Target, the endoribonuclease YbeY from Alphaproteobacteria: MKKTIEATYYSQSKKWPRRLPKIRLIGKKVIRIMKNYFNNNSEFNLNIILSDKKKIKELNKKYKKKYKDTDVLTFVSQISNKYVGKILYCDIFFSIETIESFIKNKNISLYDHFTHLLVHSLLHINGYKHKNLNEFKKMKKQEIKILKQLSIEDPYKIDV

Starting binder, a nanobody: QVQLQESGGGLVQAGGSLRLSCAASERTDGIAYMGWFRQAPGREREFLAQILRVTGTTYYAESVKDRTTISRDNAKNTVYLEMNNLNADDTGIYFCAATERITVLSASEWQYWGQGTQVTVSS

In silico complex, binder last:
């Protein structure tokens, strides 16, 4: 087996099972569709932490350099060398209240926005960036392509 | 600056257990990961275990995961390594390490290192 991708879900707010009861199914679909974005000869251990505004605010305060992507914080460590293979440990924090605030007065479902954020995070973990215009266009193009396979409209063309 | 002090090394009989401590200075705000490495004579430094401070989530090298535990005591700013069923191949210098970086893709991104503590496993 040339790659493995394991996802574990932790909930830190009762809102998550009430608002998004099918979140594990969404995660399985996203990972399946994105399988070719994950590097071969690597093991990915994804901890998806379904968190709240208080926790995200605390983490943003401690680790300021990630503050500019406000809905999601991602911790990544890679263990291994070129002879043993790569093991990546990824802890991805989502805020339910921040997601709710984003979609308020917009024609976007909670499922669609969460799915977009998850796709975005997994692209970052797999080397996509948006520090300059070219990187942003490449990443945006991939997000749209993946979300279409999940039957989600282009998030950059959202009705007001 | 973060300062790390290992303790608990020494001579251990084969089949025995090792229990190491790493006390971090009171200035541990902003530390994301803490971990343990070891270096056998003539070998490169080897990752053993790490803990993500914000969640307590632990990760282990495949070669040792079945007999190794990393844990923490946040009140004491201390991280522990327990390893059972020791053999001669476990002899070496054990290092505590820490980093403020939340993206750590190589060993060079571990920013702070203790001085190391010798563990010797007698046959």
């Amino acid at each position: 087996m040339k790659k493995t991708i394991e996802a574990t879900y932790y909930s830190q707010s009762k809102k998550w099972p009430r608002r998004l009861p099918k979140i594990r199914l969404i995660g399985k679909k996203v990972i399946r569709i994105m399988k070719n974005y994950f590097n071969n000869n690597s093991e990915f251990n994804l901890n998806i932490i379904l968190s709240d505004k208080k926790k995200i605010k605390e983490l943003n305060k401690k680790y300021k350099k990630k503050y500019k992507d406000t809905d999601v914080l991602t911790f990544v460590s890679q263990i291994s060398n070129k002879y043993v293979g790569k093991i990546l440990y990824c802890d991805i924090f989502f805020s339910i209240e921040t997601i709710e605030s984003f979609i308020k007065n917009k024609n976007i479902s909670l499922y669609d926005h969460f799915t977009h954020l998850l796709v975005h995070s997994l692209l970052h973990i797999n080397g996509y960036k948006h520090k300059n215009l070219n990187e942003f266009k490449k990443m945006k193009k991939q997000e749209i392509k993946i979300l279409k396979q999940l039957s989600i409209e282009d998030p950059y063309k959202i009705d007001v | 600056q973060v300062q790390l002090q290992e303790s608990g090394g020494g001579l251990v009989q084969a089949g025995g257990s090792l229990r190491l401590s790493c006390a971090a200075s009171e200035r541990t705000d902003g530390i994301a990961y803490m971990g343990w490495f070891r270096q056998a004579p003539g070998r490169e430094r080897e990752f053993l275990a790490q803990i993500l401070r914000v969640t307590g989530t632990t990760y282990y090298a495949e070669s040792v995961k079945d007999r190794t535990t990393i844990s923490r005591d946040n009140a004491k700013n201390t991280v522990y390594l327990e390893m059972n069923n020791l053999n001669a191949d476990d002899t070496g210098i054990y290092f505590c390490a820490a980093t403020e970086r939340i993206t750590v893709l190589s060993a060079s991104e571990w920013q702070y290192w203790g001085q190391g503590t010798q563990v010797t496993v007698s046959s």

The site combines a target strand, running through F75, V76, S77 and Q78, with nearby sheet residues such as D91 and F93 and a helix bearing L59 and Y63. The binder's CDR3 loop pairs with that strand backbone to backbone, while CDR1 meets the helix and CDR2 covers the sheet. Numbering is sequential along each chain, without an antibody scheme.

Every structure and outcome here is a computed prediction, with nothing measured in a lab. Each round changes the binder and compares it with the parent, the best design so far.

## Round 1

Q: Is binding diminished in the Y33E/R101K variant?

A: Yes, greatly diminished in the prediction, and no reliable pose emerges. In the parent, binder Y33 hydrogen-bonds to the target's V76 backbone and rests against S77, while R101 has no lasting contact. Losing the ring is the likelier cause, though the changes are not separated.

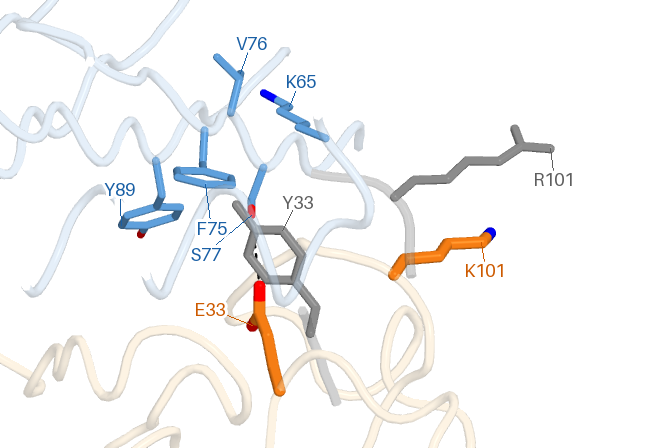
Y33E/R101K near target K65, F75, V76, S77 and Y89, with old side chains gray, new ones orange and target residues blue. In every panel, a dashed line is a polar contact in that particular model; the text counts only contacts that most of the models share.

## Round 2

Q: Might R101A make this a weaker binder?

A: Not weaker; stronger, in fact, by prediction, and it becomes the parent. Neither arginine nor alanine holds a steady contact, so contacts cannot explain the gain. Perhaps removing a positive charge helps near the target's lysines.

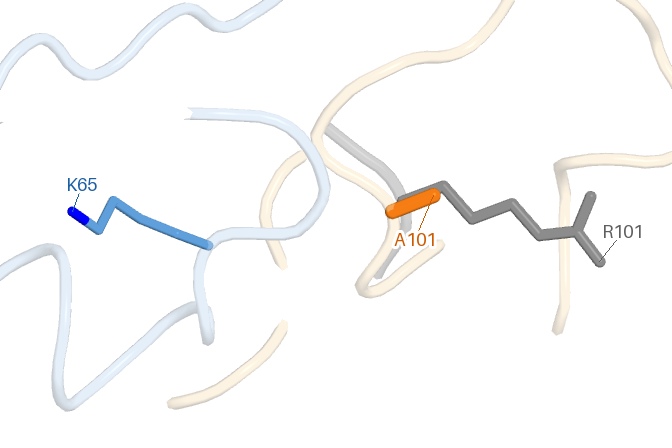
R101A beside target K65.

## Round 3

Q: Gain, loss or no change from Y33H/V104R?

A: A large predicted loss, with no dependable pose. Binder Y33 had lain against target F75 and S77, and V104 had paired with the V76 and Q78 backbone. A smaller ring or a long, charged side chain could each unsettle this region.

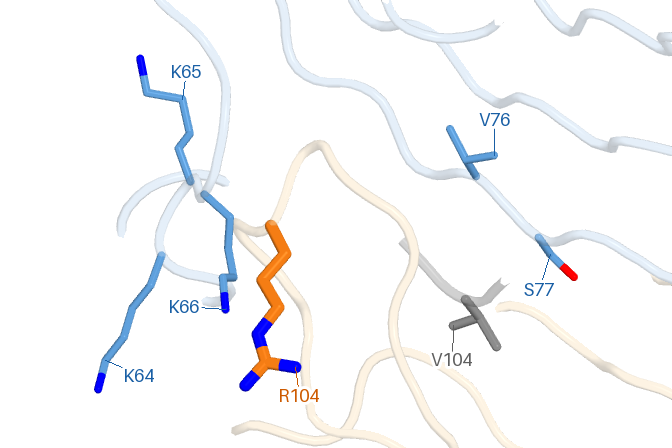
V104R, laid onto the parent's pose, with target K64, K65, K66, V76 and S77.

## Round 4

Q: Would I31D/A32V bind any differently from the parent?

A: Yes, far more weakly in the model, which settles on no pose. The binder's I31 backbone had bonded to target Y63, with A32 tucked against Y63 and F75. Valine may crowd those rings, or aspartate may disturb the loop.

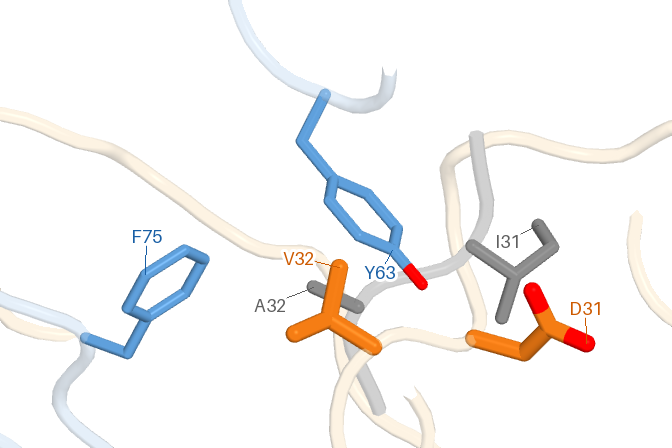
I31D/A32V with target Y63 and F75.

## Round 5

Q: Does T103R/E109D diminish binding?

A: No; predicted binding is enhanced, and both changes carry forward. Binder T103 only grazes target V76, whereas the longer arginine also brushes Y67, H124 and I125. Position 109 stays without steady contact. The extra reach may help, but such faint contacts are a thin explanation.

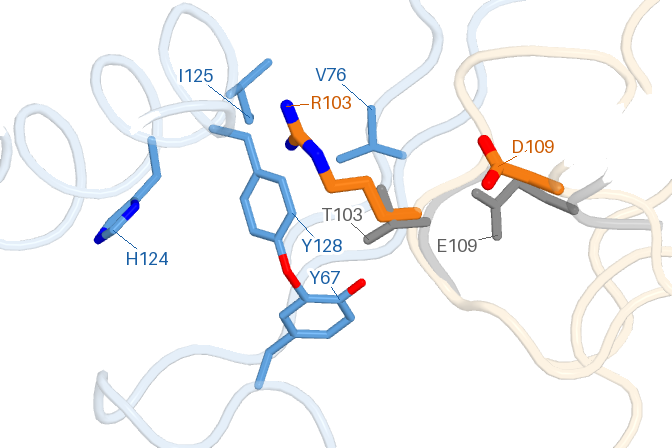
T103R/E109D with target Y67, V76, H124, I125 and Y128.

## Round 6

Q: Can you tell me whether L52I/R103N weakens the binder?

A: Yes, it is predicted to be much weaker. Isoleucine, which branches closer to the backbone, keeps leucine's contact with target D91 but loses F75. The shorter asparagine only skims target T74 and V76. Either retreat could matter.

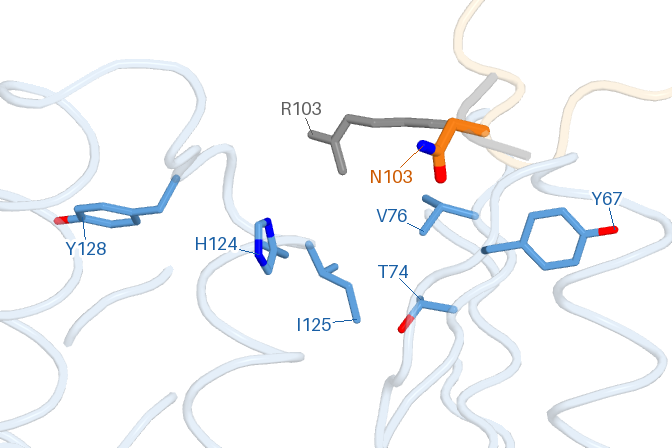
R103N with target Y67, T74, V76, H124, I125 and Y128.

## Round 7

Q: Is V104T a gain, a loss or no change?

A: A large computed loss, leaving no trustworthy pose. Binder V104 had bonded to the target's V76 and Q78 backbone and nestled against S77. Threonine has nearly the same shape, so swapping a methyl for a polar hydroxyl may be the trouble.

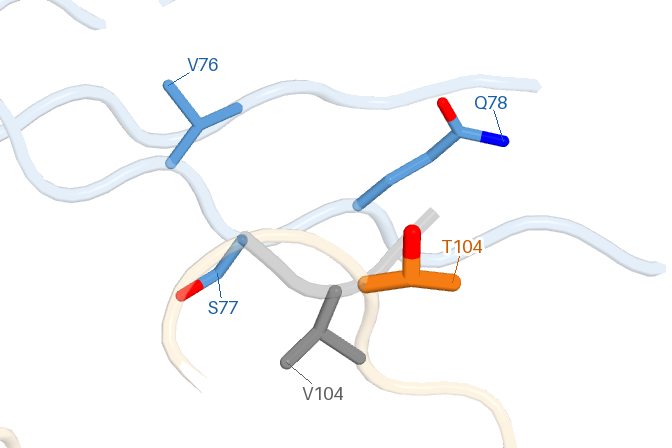
V104T with target V76, S77 and Q78.

## Round 8

Q: Would D29S leave binding any different?

A: No, essentially no different in the prediction, and the parent stays. Binder D29 just brushes target K62 and Y63, and serine brushes only K62. The negative charge seems to contribute little.

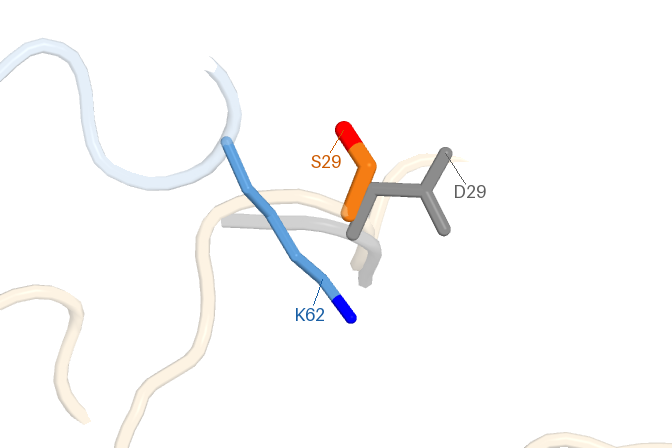
D29S beside target K62.

## Round 9

Q: Is binding diminished with D29N/I31V?

A: No, predicted binding is about level, so the parent stays. Asparagine keeps the light touch on target K62 and Y63. Binder V31 makes a backbone hydrogen bond to Y63, which the parent's I31 only grazes, to no evident benefit.

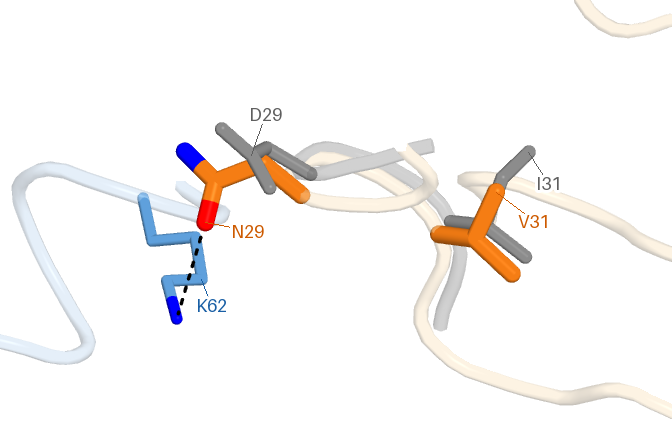
D29N/I31V near target K62.

## Round 10

Q: I wonder, does L52F/T57R make a weaker binder?

A: Not weaker; it is modelled as stronger and becomes the parent. Phenylalanine keeps leucine's contacts with target F75 and D91 and adds F93, setting a ring among rings. Where threonine had skimmed target N47 and D91, arginine lies against Y10 and N47 and forms a salt bridge with D91. Both suit the surface, and neither can take sole credit.

Elsewhere, binder I102 gains target K64, and R103 bonds to the target's H124 backbone. Binder Y33 gives up target F75 and V76, and binder T55 leaves target F93.

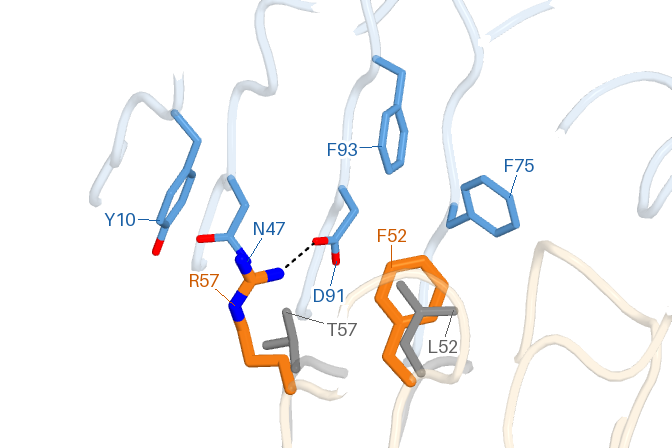
L52F/T57R with target Y10, N47, F75, D91 and F93.

## Round 11

Q: Gain, loss or no change from E100R/V104T?

A: A predicted loss. Binder position 100 only grazes target Y63 either way. T104 keeps the backbone pairing with target V76 and Q78 and adds a hydrogen bond to S77, while binder I31 and Y59 gain bonds too. These contacts do not explain the decline.

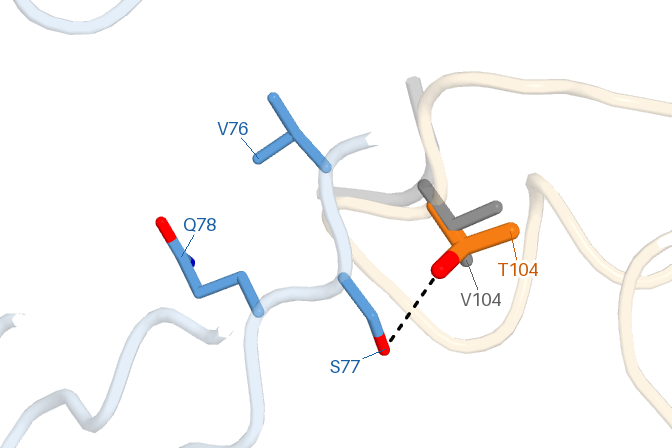
V104T with target V76, S77 and Q78.

## Round 12

Q: Would R57F/I102L bind differently from the parent?

A: Yes, more weakly, by prediction. Phenylalanine still covers target Y10 and N47 but cannot form the salt bridge with D91. Leucine keeps isoleucine's contacts and adds target Y63. The lost charge pair is the natural suspect, though it is not tested alone.

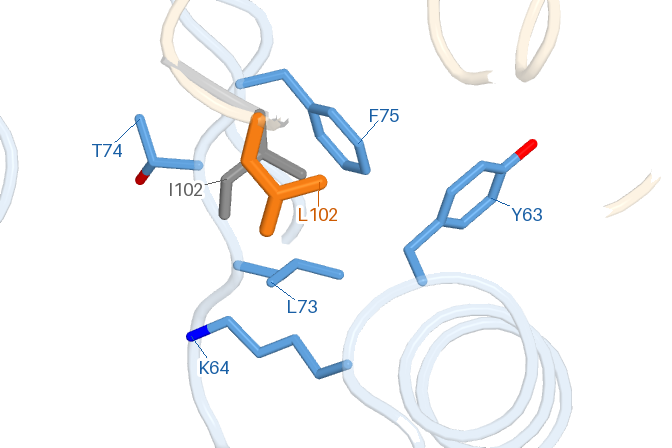
I102L with target Y63, K64, L73, T74 and F75.

## Round 13

Q: Does the F52W/R103L variant show diminished binding?

A: Yes, sharply diminished in the model, with no credible pose. Tryptophan may be too big for the space binder F52 fills among target F75, D91 and F93. Leucine's side chain also cannot offer a hydrogen bond to the target's H124 backbone, as arginine can.

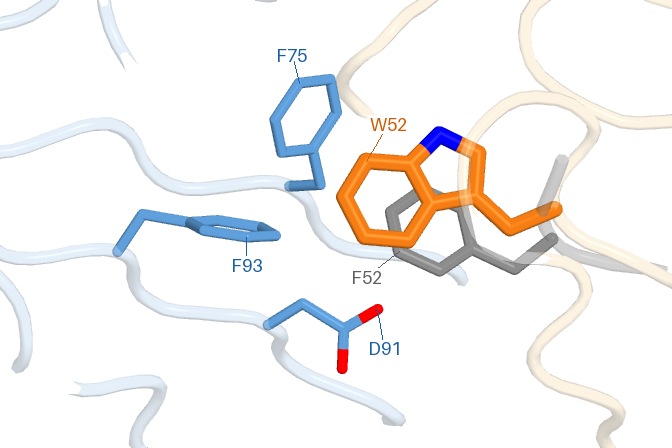
F52W with target F75, D91 and F93.

## Round 14

Q: Might A32W/V104L weaken the binder?

A: Yes, it is expected to be far weaker, and the pose shifts. Tryptophan keeps target F75 but trades Y63 for L59 and K62, while binder V54 loses target Y63 and F75. L104 preserves the strand pairing. The bulky ring plausibly pushes the binder out of place, though leucine may contribute.

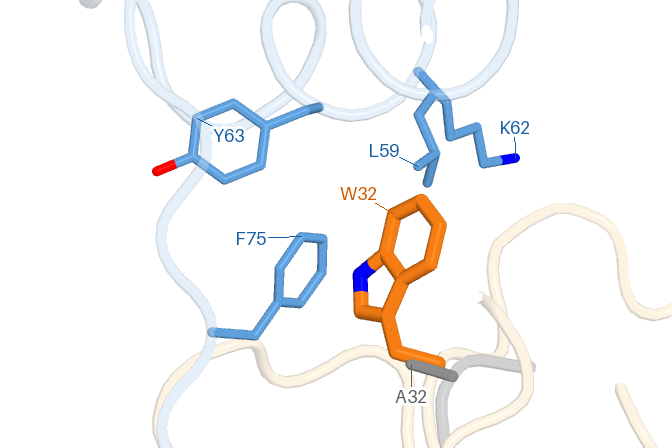
A32W with target L59, K62, Y63 and F75.

## Round 15

Q: Is G30N/Y59F a gain, a loss or neither?

A: A computed loss. Binder F59 leans on target Y89 as tyrosine did, N30 drops glycine's faint touch on target K65, and binder R57 slips off target Y10. These small differences do not single out a cause.

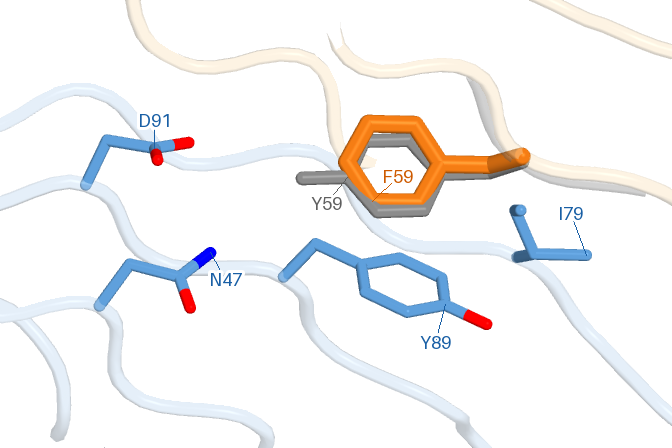
Y59F with target N47, I79, Y89 and D91.

## Round 16

Q: Would G30D alter binding at all?

A: Yes, the model has it binding more weakly. Yet aspartate forms a salt bridge with target K65, which glycine merely skims, and other contacts appear. Since asparagine here also belongs to a weaker variant, the loop may need glycine's backbone freedom more than an exposed charge pair.

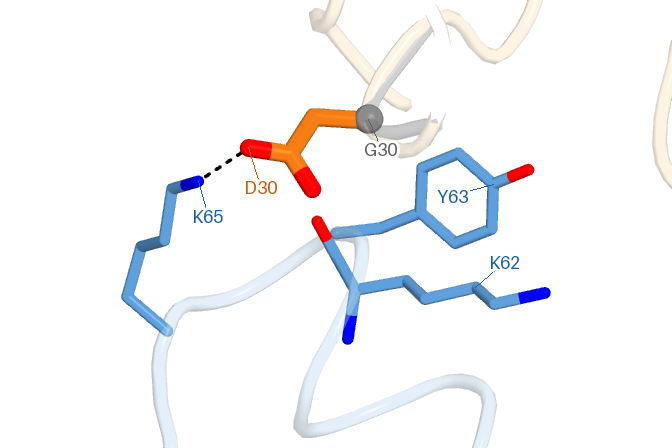
G30D with target K62, Y63 and K65.

## Round 17

Q: Is binding diminished by Y33N/I102Y?

A: Yes, heavily, and the prediction finds no convincing pose. Binder Y33 had rested on target S77, and I102 had fitted against K64 and F75 while pairing with V76. Shrinking one may leave a gap, and enlarging the other may crowd the strand.

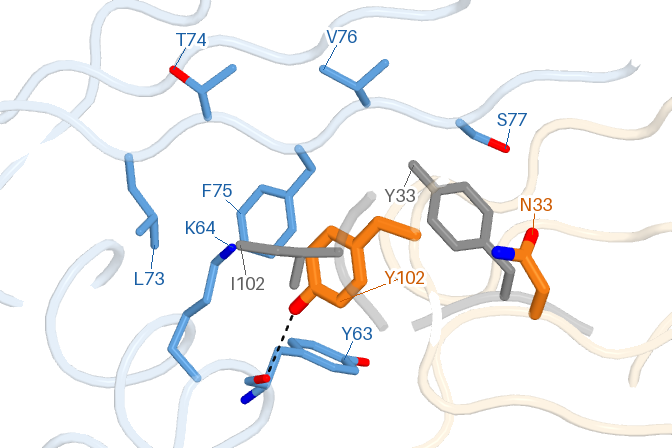
Y33N/I102Y with target Y63, K64, L73, T74, F75, V76 and S77.

## Round 18

Q: Would you expect V104T to make the current parent a weaker binder?

A: Yes, a far weaker one by prediction, with no reliable pose. The parent's V104 pairs with target V76 and Q78 through its backbone, yet the side chain evidently matters. Threonine can keep that pairing, as it does alongside E100R, but every variant carrying it falls behind, perhaps because a nonpolar group seats the loop better.

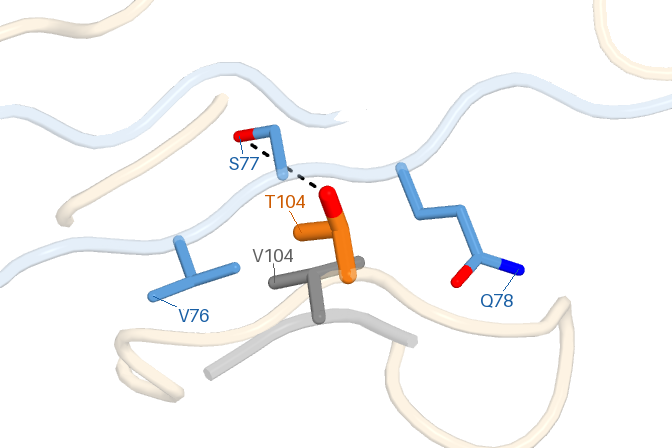
V104T with target V76, S77 and Q78.

## What the target wants

The best design comes from round 10 and carries L52F/T57R/R101A/T103R/E109D: QVQLQESGGGLVQAGGSLRLSCAASERTDGIAYMGWFRQAPGREREFLAQIFRVTGRTYYAESVKDRTTISRDNAKNTVYLEMNNLNADDTGIYFCAATEAIRVLSASDWQYWGQGTQVTVSS

It is predicted to bind far better than the starting nanobody, with moderate confidence in the modelled interface.

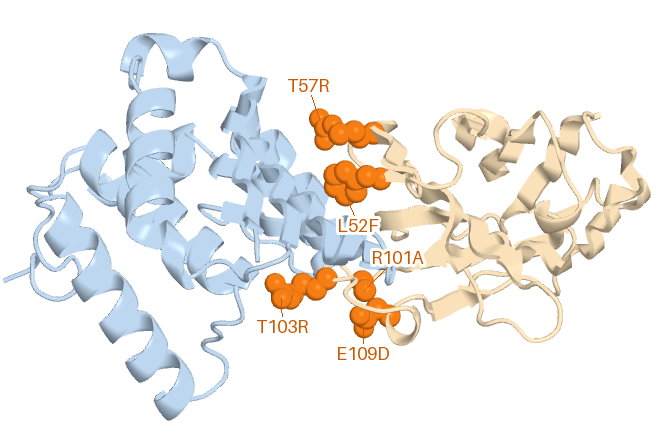
The final complex, target pale blue and binder pale orange, with side chains that differ from the start as orange spheres.

The predictions favor a CDR3 that pairs with the target's V76 to Q78 strand through binder I102, V104 and L105, with valine kept at 104 and alanine over arginine at 101. Against the hydrophobic patch of target L59, Y63, F75 and F93, they favor a close fit from small A32, aromatic F52 and compact V54. Binder Y33 and Q50 meet target S77, while F47 and Y59 cover target I79 and Y89. At the margins, binder arginines suit 57, facing the target's acidic D91, and 103, reaching the target's H124 backbone.

They disfavor replacing binder G30, putting threonine at 104 and, on the weaker evidence of paired changes, replacing Y33, enlarging A32 or F52, or removing either arginine. Binder position 29 tolerates small polar substitutes, and an added hydrogen bond or salt bridge is no guarantee of a predicted gain.